Client: What stands out at this site on the target, a zinc-binding protein?

Consultant: A helical glutamate, flanked by other acidic residues and a patch of leucines, that hydrogen-bonds to the binder's backbone. All structures and binding outcomes here are computed, not measured.

Client: The target sequence is: MSTTEKPSGTPETALFVCFGGMSNVGTLTGLAGLEVMKQLGRQKACIFCLGGLPTQAPTVLKATEGAQHIITVDGCSINCARKLVEAAGFTPDRSLTLVTDCEIPKKSSFDFTEEDVQKVVRAILEALEEIEADKAAEAQTAP

My starting nanobody, numbered sequentially along the chain, is: QVQLQESGGGLVQAGGSLRLSCAASGNISSIYGMGWYRQAPGKEREFVAAILLNGNTKYADSVKGRFTISRDNAKNTVYLQMNSLKPEDTAVYYCASLLYDYWGQGTQVTVSS

This is the structural model for those sequences.
């Protein structure tokens, strides 16, 4: 890993969450994303400023270019976070849509349980594990 | 913190089998996906196999079809069943967390021709 230097403080994985708190599933993207960031530490995974993409904020664009991986987490099938990341010219390594990938029905802002939060946390952690495992397996076969 | 303890290494003839174990202890509620890595003398450490939180498995091409990773959640133990062993499988084998920086001490596997 000695040759993979990044600017100091650049997180390995950028998490872009829709955090559309008009619905429970949008609220869950923010709550679960924050919990993952707390559990793993910001260097491993960090929530990035989604609004910085369409506004072309230089610090957000530069940080996103420097991140090794991108995960998008959307509450519903509109997939706003994924669409904004793609429109900015980036390709997510994984995209989650909670209504389908976690089978959480869309309801009002706070109509969820702690169990729902943990279900979404688990889904994000599983996506991170897939990225790490794929990276490790590819390193053995990539020249 | 989590402690990982490998066991099951040893000397075996080519074509033989070994099963490695990785027992986890400590704050195991933070253990998620686990993997096996190996390092032969004079070589870089390389990936062998992983078992993810959801149960999916991944293997390096060099071991596919010969090695099987599995997990016993009741024992907090991950296994690597190594069949059809070859001299080039000789290495120190380490278990490790996929997302955290937890590593075992390693166990020697030596495959004689």
């Amino acid at each position: 890993m000695s040759t993979t230097e990044k600017p100091s403080g650049t997180p390995e994985t950028a998490l872009f969450v829709c955090f559309g708190g008009m619905s429970n599933v949008g609220t869950l993207t923010g709550l679960a994303g924050l919990e993952v960031m707390k559990q793993l530490g910001r260097q491993k995974a960090c929530i990035f400023c989604l609004g910085g993409l369409p506004t072309q904020a230089p610090t957000v664009l530069k940080a996103t270019e420097g991140a090794q991986h991108i995960i998008t987490v959307d509450g519903c099938s509109i997939n706003c976070a994924r669409k904004l990341v793609e429109a900015a010219g980036f390709t997510p390594d994984r995209s989650l849509t909670l209504v389908t990938d976690c089978e959480i029905p869309k309801k009002s802002s706070f109509d969820f349980t702690e169990e729902d939060v943990q279900k979404v946390v688990r889904a994000i952690l599983e996506a991170l594990e897939e990225i790490e495992a794929d990276k490790a397996a590819e390193a053995q076969t990539a020249p | 913190q989590v402690q990982l303890q490998e066991s099951g290494g040893g000397l075996v003839q080519a074509g033989g089998s070994l099963r490695l174990s990785c027992a986890a202890s400590g704050n195991i509620s933070s253990i998620y996906g686990m993997g096996w890595y190996r390092q032969a003398p004079g070589k870089e450490r390389e990936f062998v196999a992983a078992i993810l939180l959801n149960g999916n498995t991944k293997y390096a091409d060099s071991v596919k079809g010969r090695f099987t990773i599995s997990r016993d959640n009741a024992k907090n133990t991950v296994y690597l069943q190594m069949n059809s062993l070859k001299p080039e499988d000789t290495a120190v084998y380490y278990c490790a967390s996929l997302l955290y920086d937890y590593w075992g001490q390693g166990t020697q596997v030596t495959v004689s021709s």

Round one is L52W, in the binder's CDR2, where the leucine rests against target E129 and E130. Is predicted binding better or worse?

Consultant: Far worse. No reliable bound arrangement emerges, perhaps because tryptophan is too bulky to fit against the helix.

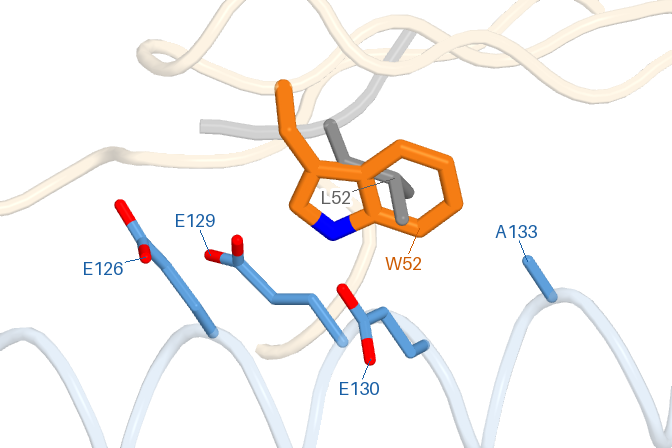
L52W near target E129 and E130, with the old side chain gray, the new one orange and target residues blue. Only one of the repeated predictions is pictured each time, with dashes for its possible hydrogen bonds; a bond that most other predictions lack is treated as absent in the text.

Client: CDR2's N54 touches target E126. Would N54Q likely compromise the hold?

Consultant: Unlikely; it probably stays the same. Glutamine hydrogen-bonds to E126, but binder N56 and K58 lose their bonds to target E130, possibly cancelling the gain.

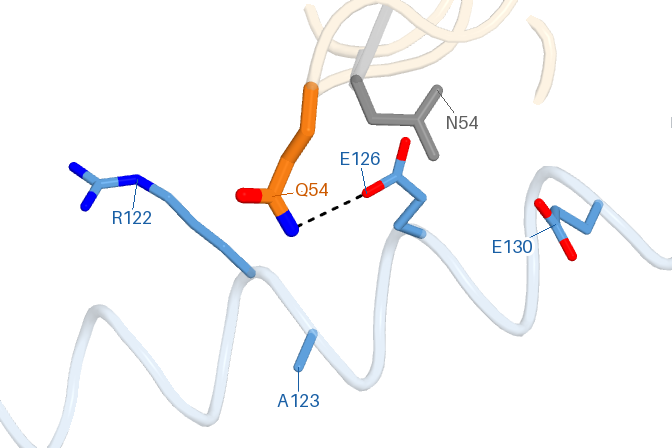
N54Q near target R122, E126 and E130.

Client: At that same E126 contact, does N54S leave predicted binding intact?

Consultant: Yes, and it improves it. Serine hydrogen-bonds to E126 through side chain and backbone. Those E130 bonds go again, but binder L52 gains contact with E126 and L53 a backbone bond to it, so the shorter residue may let the loop settle closer. This becomes the current lead.

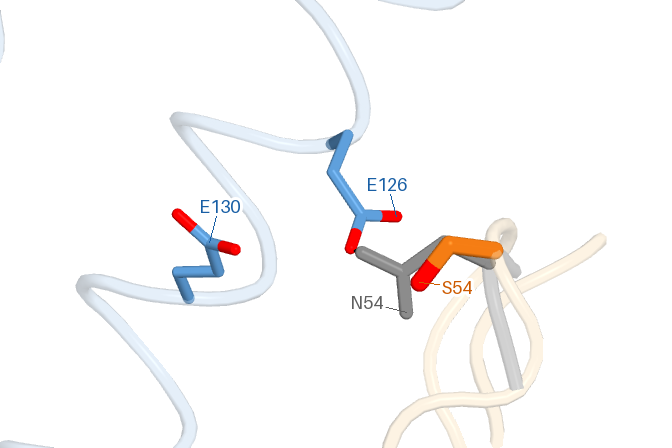
N54S near target E126 and E130.

Client: S54N+Y100F reverts that serine and changes a CDR3 tyrosine lying against target L40. Is it likely to make the binder stickier?

Consultant: No, likely less sticky. Phenylalanine touches target Q39 and L40, while asparagine only grazes E126. Losing serine's bonds could explain it, though the replacements aren't separated.

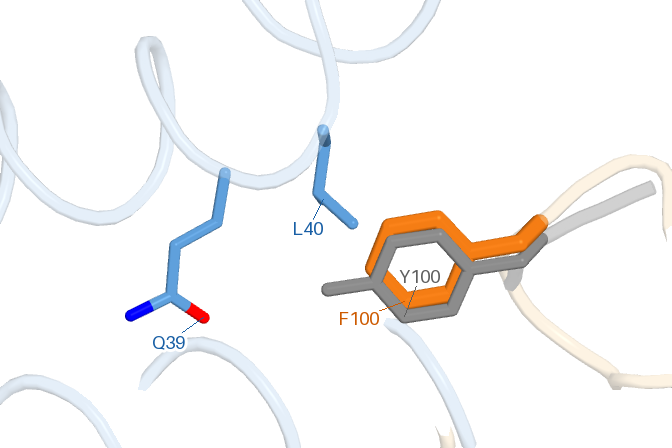
Y100F near target Q39 and L40.

Client: In CDR3, L98 touches target E129 and Y100 touches L40. Is L98A+Y100G predicted to bind more tightly, and so worth synthesizing?

Consultant: No, it is predicted to bind far worse. Alanine still reaches E129, but glycine makes no lasting contact. Trimming both side chains may uncover L40 and loosen the loop.

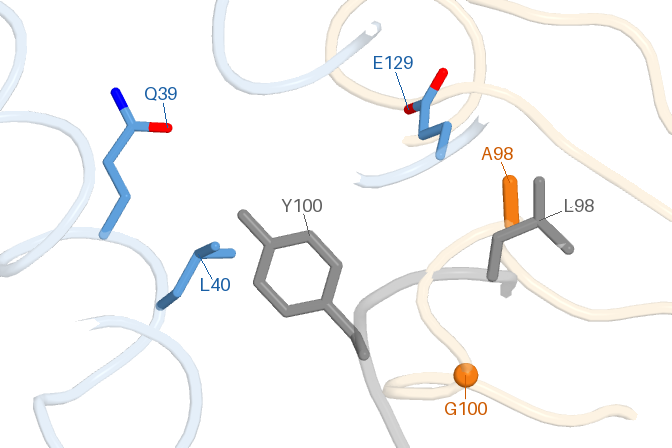
L98A+Y100G near target Q39, L40 and E129.

Client: Binder L53 touches target R122 and bonds through its backbone to E126 and E129, while S54 bonds to E126. Is L53V+S54G predicted to be stronger or weaker than the current lead?

Consultant: Weaker. Valine touches R122, L125, E126 and E129, but both positions lose their bonds to E126. Binder N56 picks one up, apparently without making up the difference.

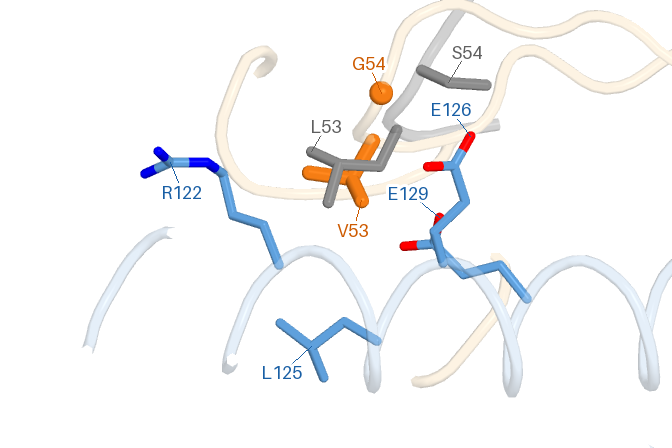
L53V+S54G near target R122, L125, E126 and E129.

Client: L53I+Y100K changes the leucine by target R122 and the tyrosine on L40. Does predicted binding get better or worse?

Consultant: Better. Isoleucine lies across R122, L125, E126 and E129, keeping the backbone bond to E129. Lysine retains the L40 contact and hydrogen-bonds to target Q39's backbone. Binder Y32 also gains contact with L40, and N56 bonds to E126. Broader packing and a positive charge near an acidic surface could both help, so neither replacement gets sole credit. The current lead now carries I53, S54 and K100.

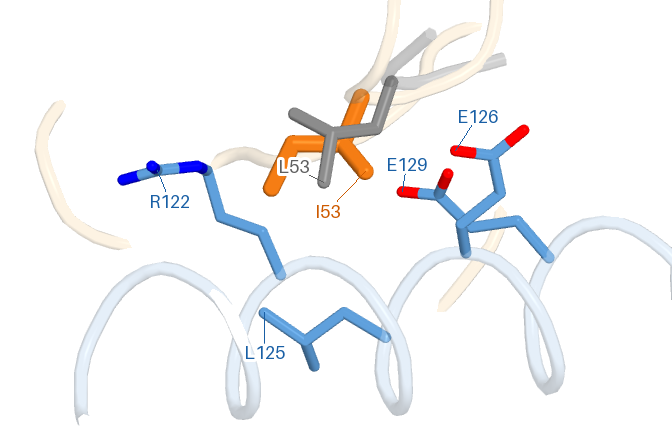
L53I near target R122, L125, E126 and E129.

Client: CDR1's Y32 hydrogen-bonds to target Q39 and touches L40 and L125, and binder L98 meets E129. Would Y32P+L98A likely compromise the hold?

Consultant: Yes, likely severely. Alanine keeps its contact, but proline merely brushes E129, and binder I53 loses L125. Removing the ring probably strips cover from the target's leucines, although L98A may contribute.

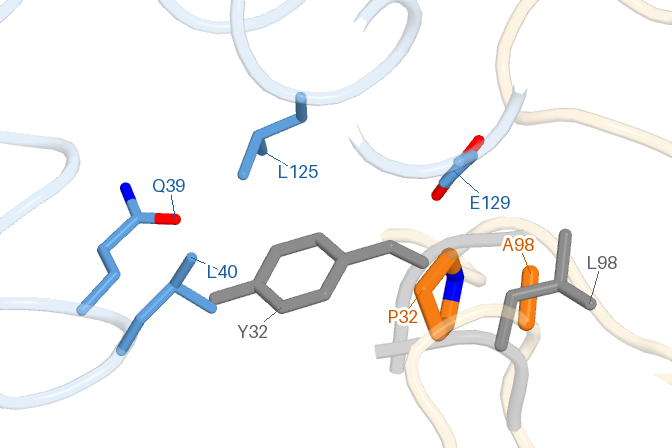
Y32P+L98A near target Q39, L40, L125 and E129.

Client: Does S54N alone, replacing the serine bonded to target E126, leave predicted binding intact?

Consultant: No, it impairs it. Asparagine touches E126 without the hydrogen bond, while binder L52 loses E126 and I53 loses L125. Serine seems to help seat its neighbors too.

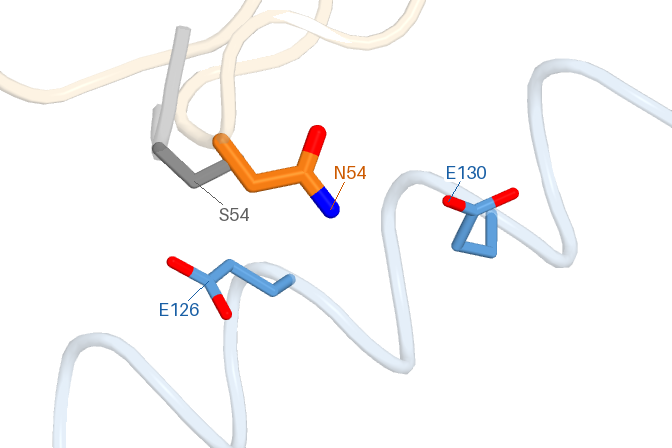
S54N near target E126 and E130.

Client: I53A+S54T changes the isoleucine spanning target R122 to E129 and the serine on E126. Is the binder likely to be stickier?

Consultant: No, likely much less sticky. Threonine still bonds to E126 and also touches R122, but alanine keeps only the backbone bond to E129. Lost packing is a plausible cause, though threonine's extra methyl could matter too.

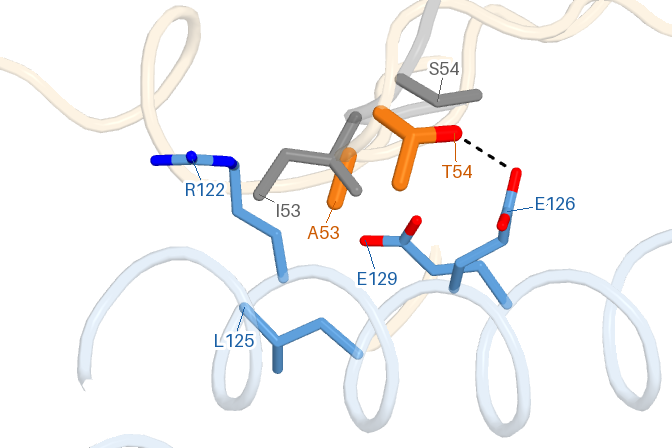
I53A+S54T near target R122, L125, E126 and E129.

Client: CDR1's G33 bonds through its backbone to target E129. Is G33H worth synthesizing if I go by predicted affinity?

Consultant: No, it is expected to bind far worse. The prediction finds no convincing way to dock it. With the backbone so close to E129, there may be no room for a ring.

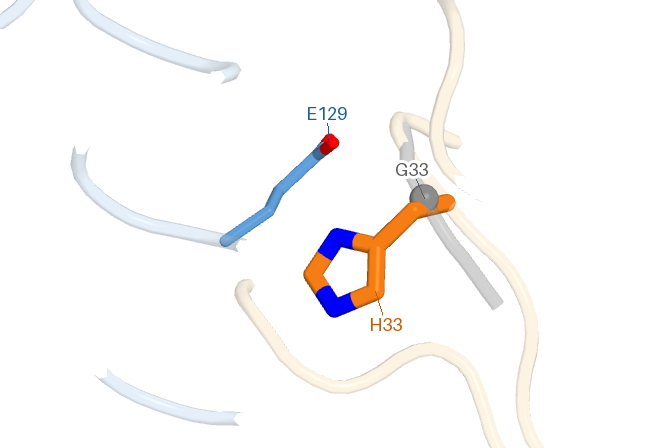
G33H near target E129.

Client: Binder S54 bonds to target E126, and CDR3's L99 nestles among L40, L125, L128 and E129. Is S54R+L99S predicted to be stronger or weaker?

Consultant: Much weaker, with no dependable placement on the target. Arginine might crowd CDR2 despite its complementary charge, and serine is a poor match for a hydrophobic patch. Either could be responsible.

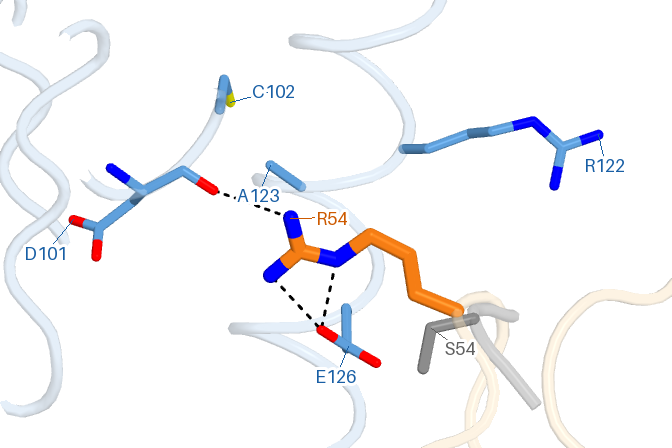
S54R near target D101, R122 and E126.

Client: L99F+K100N changes that same leucine and the lysine touching target Q39 and L40. Is predicted binding better or worse?

Consultant: Far worse. Phenylalanine reaches target K44 and E132 but loses L125, and asparagine holds no consistent contact. The ring may fit poorly, and asparagine may be too short to stand in for lysine.

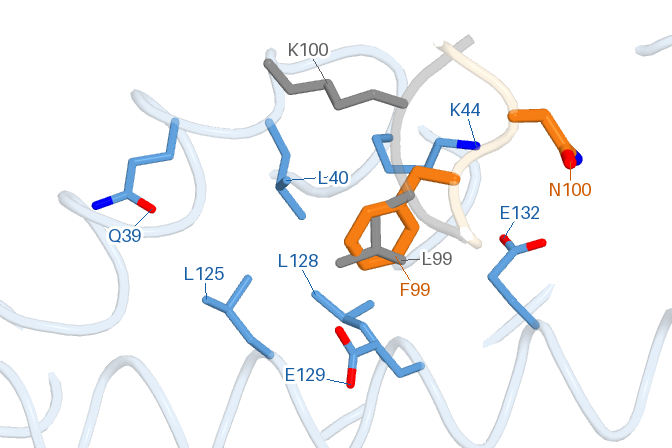
L99F+K100N near target Q39, L40, K44, L125 and E132.

Client: Binder N56 bonds to target E126, and L99 sits in the leucine patch. Would N56T+L99F likely compromise the hold?

Consultant: Yes, likely by a lot. Threonine hardly reaches E126. Phenylalanine gains a backbone bond to K44 but again loses L125, and binder K100 loses its Q39 bond. This suggests the ring displaces CDR3, although L99F never appears alone.

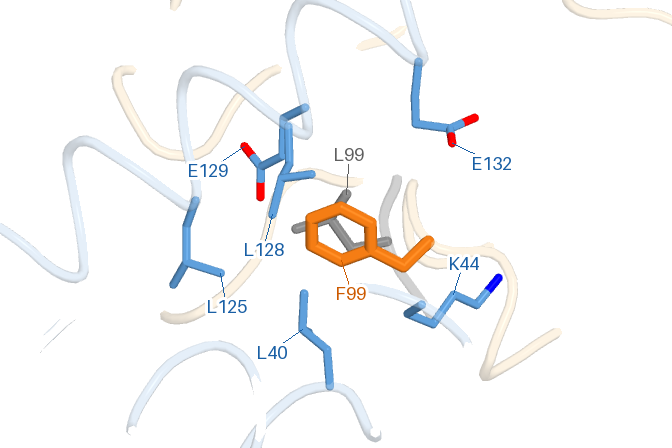
L99F near target L40, K44, L125, L128 and E132.

Client: Binder L52 touches target E126, E129 and E130, and L98 touches E129. Does L52M+L98F leave predicted binding intact?

Consultant: No, it impairs it. Methionine trades E130 for A133, phenylalanine adds E132 and A133, and binder N56 loses its E126 bond. New backbone bonds also form, so the contacts don't clearly explain the decline.

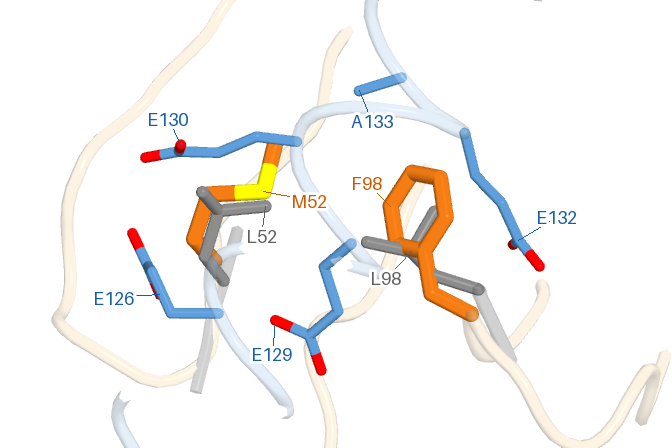
L52M+L98F near target E126, E129, E130, E132 and A133.

Client: Y32F+I53E changes the tyrosine bonded to target Q39 and the isoleucine lying along the helix. Is that likely to make the binder stickier?

Consultant: No, likely less sticky. Phenylalanine keeps L40 and L125 but lacks the hydroxyl for Q39. Glutamate keeps the backbone bond, yet gives up isoleucine's packing and puts negative charge beside E129. Both plausibly cost something.

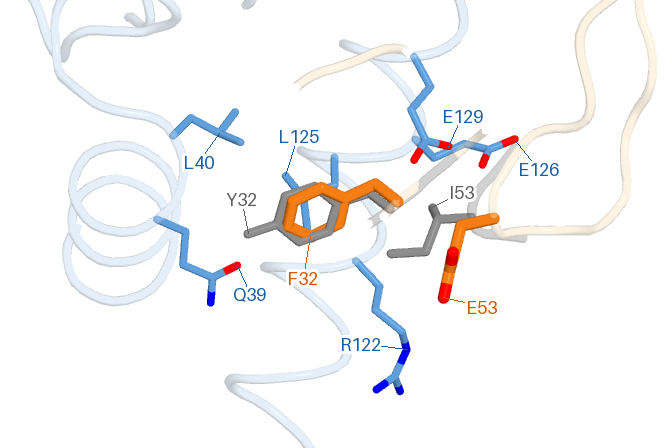
Y32F+I53E near target Q39, L40, L125 and E129.

Client: Which design comes out best overall?

Consultant: The one carrying L53I+N54S+Y100K. It is predicted to bind far better than the start, with a confidently modelled interface.

Its sequence is: QVQLQESGGGLVQAGGSLRLSCAASGNISSIYGMGWYRQAPGKEREFVAAILISGNTKYADSVKGRFTISRDNAKNTVYLQMNSLKPEDTAVYYCASLLKDYWGQGTQVTVSS

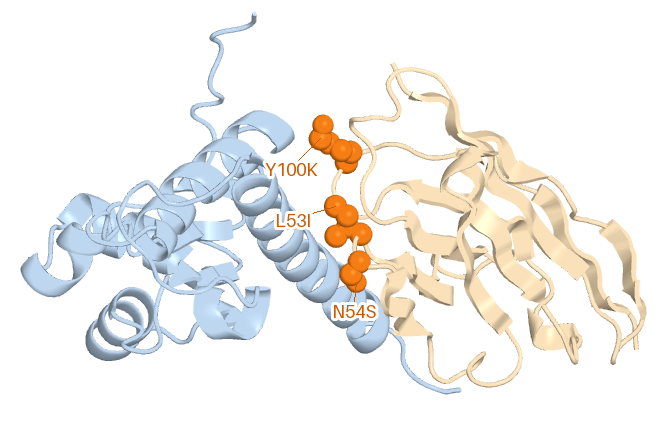
The whole final complex, with the target pale blue, the binder pale orange and side chains that differ from the start as orange spheres.

Client: So what does this target want from a binder?

Consultant: The predictions favor backbone bonds from binder G33 and I53 to target E129, with L52 and L98 alongside. They favor a branched hydrophobic side chain at 53, and a small hydroxyl at 54 that joins N56 in bonding to E126. Binder Y32 and L99 cover the target's leucines, while Y32 and the long, positive K100 bond to Q39. Farther along, binder K58 pairs with target D134, and framework E46 and F47 meet the stretch from A136 to Q140.

They disfavor bulky rings at binder 33 and 52, and asparagine at 54. On less certain evidence, from paired replacements, they also argue against a ring or small polar residue at 99, short side chains at 100, losing the tyrosine at 32, and alanine or negative charge at 53.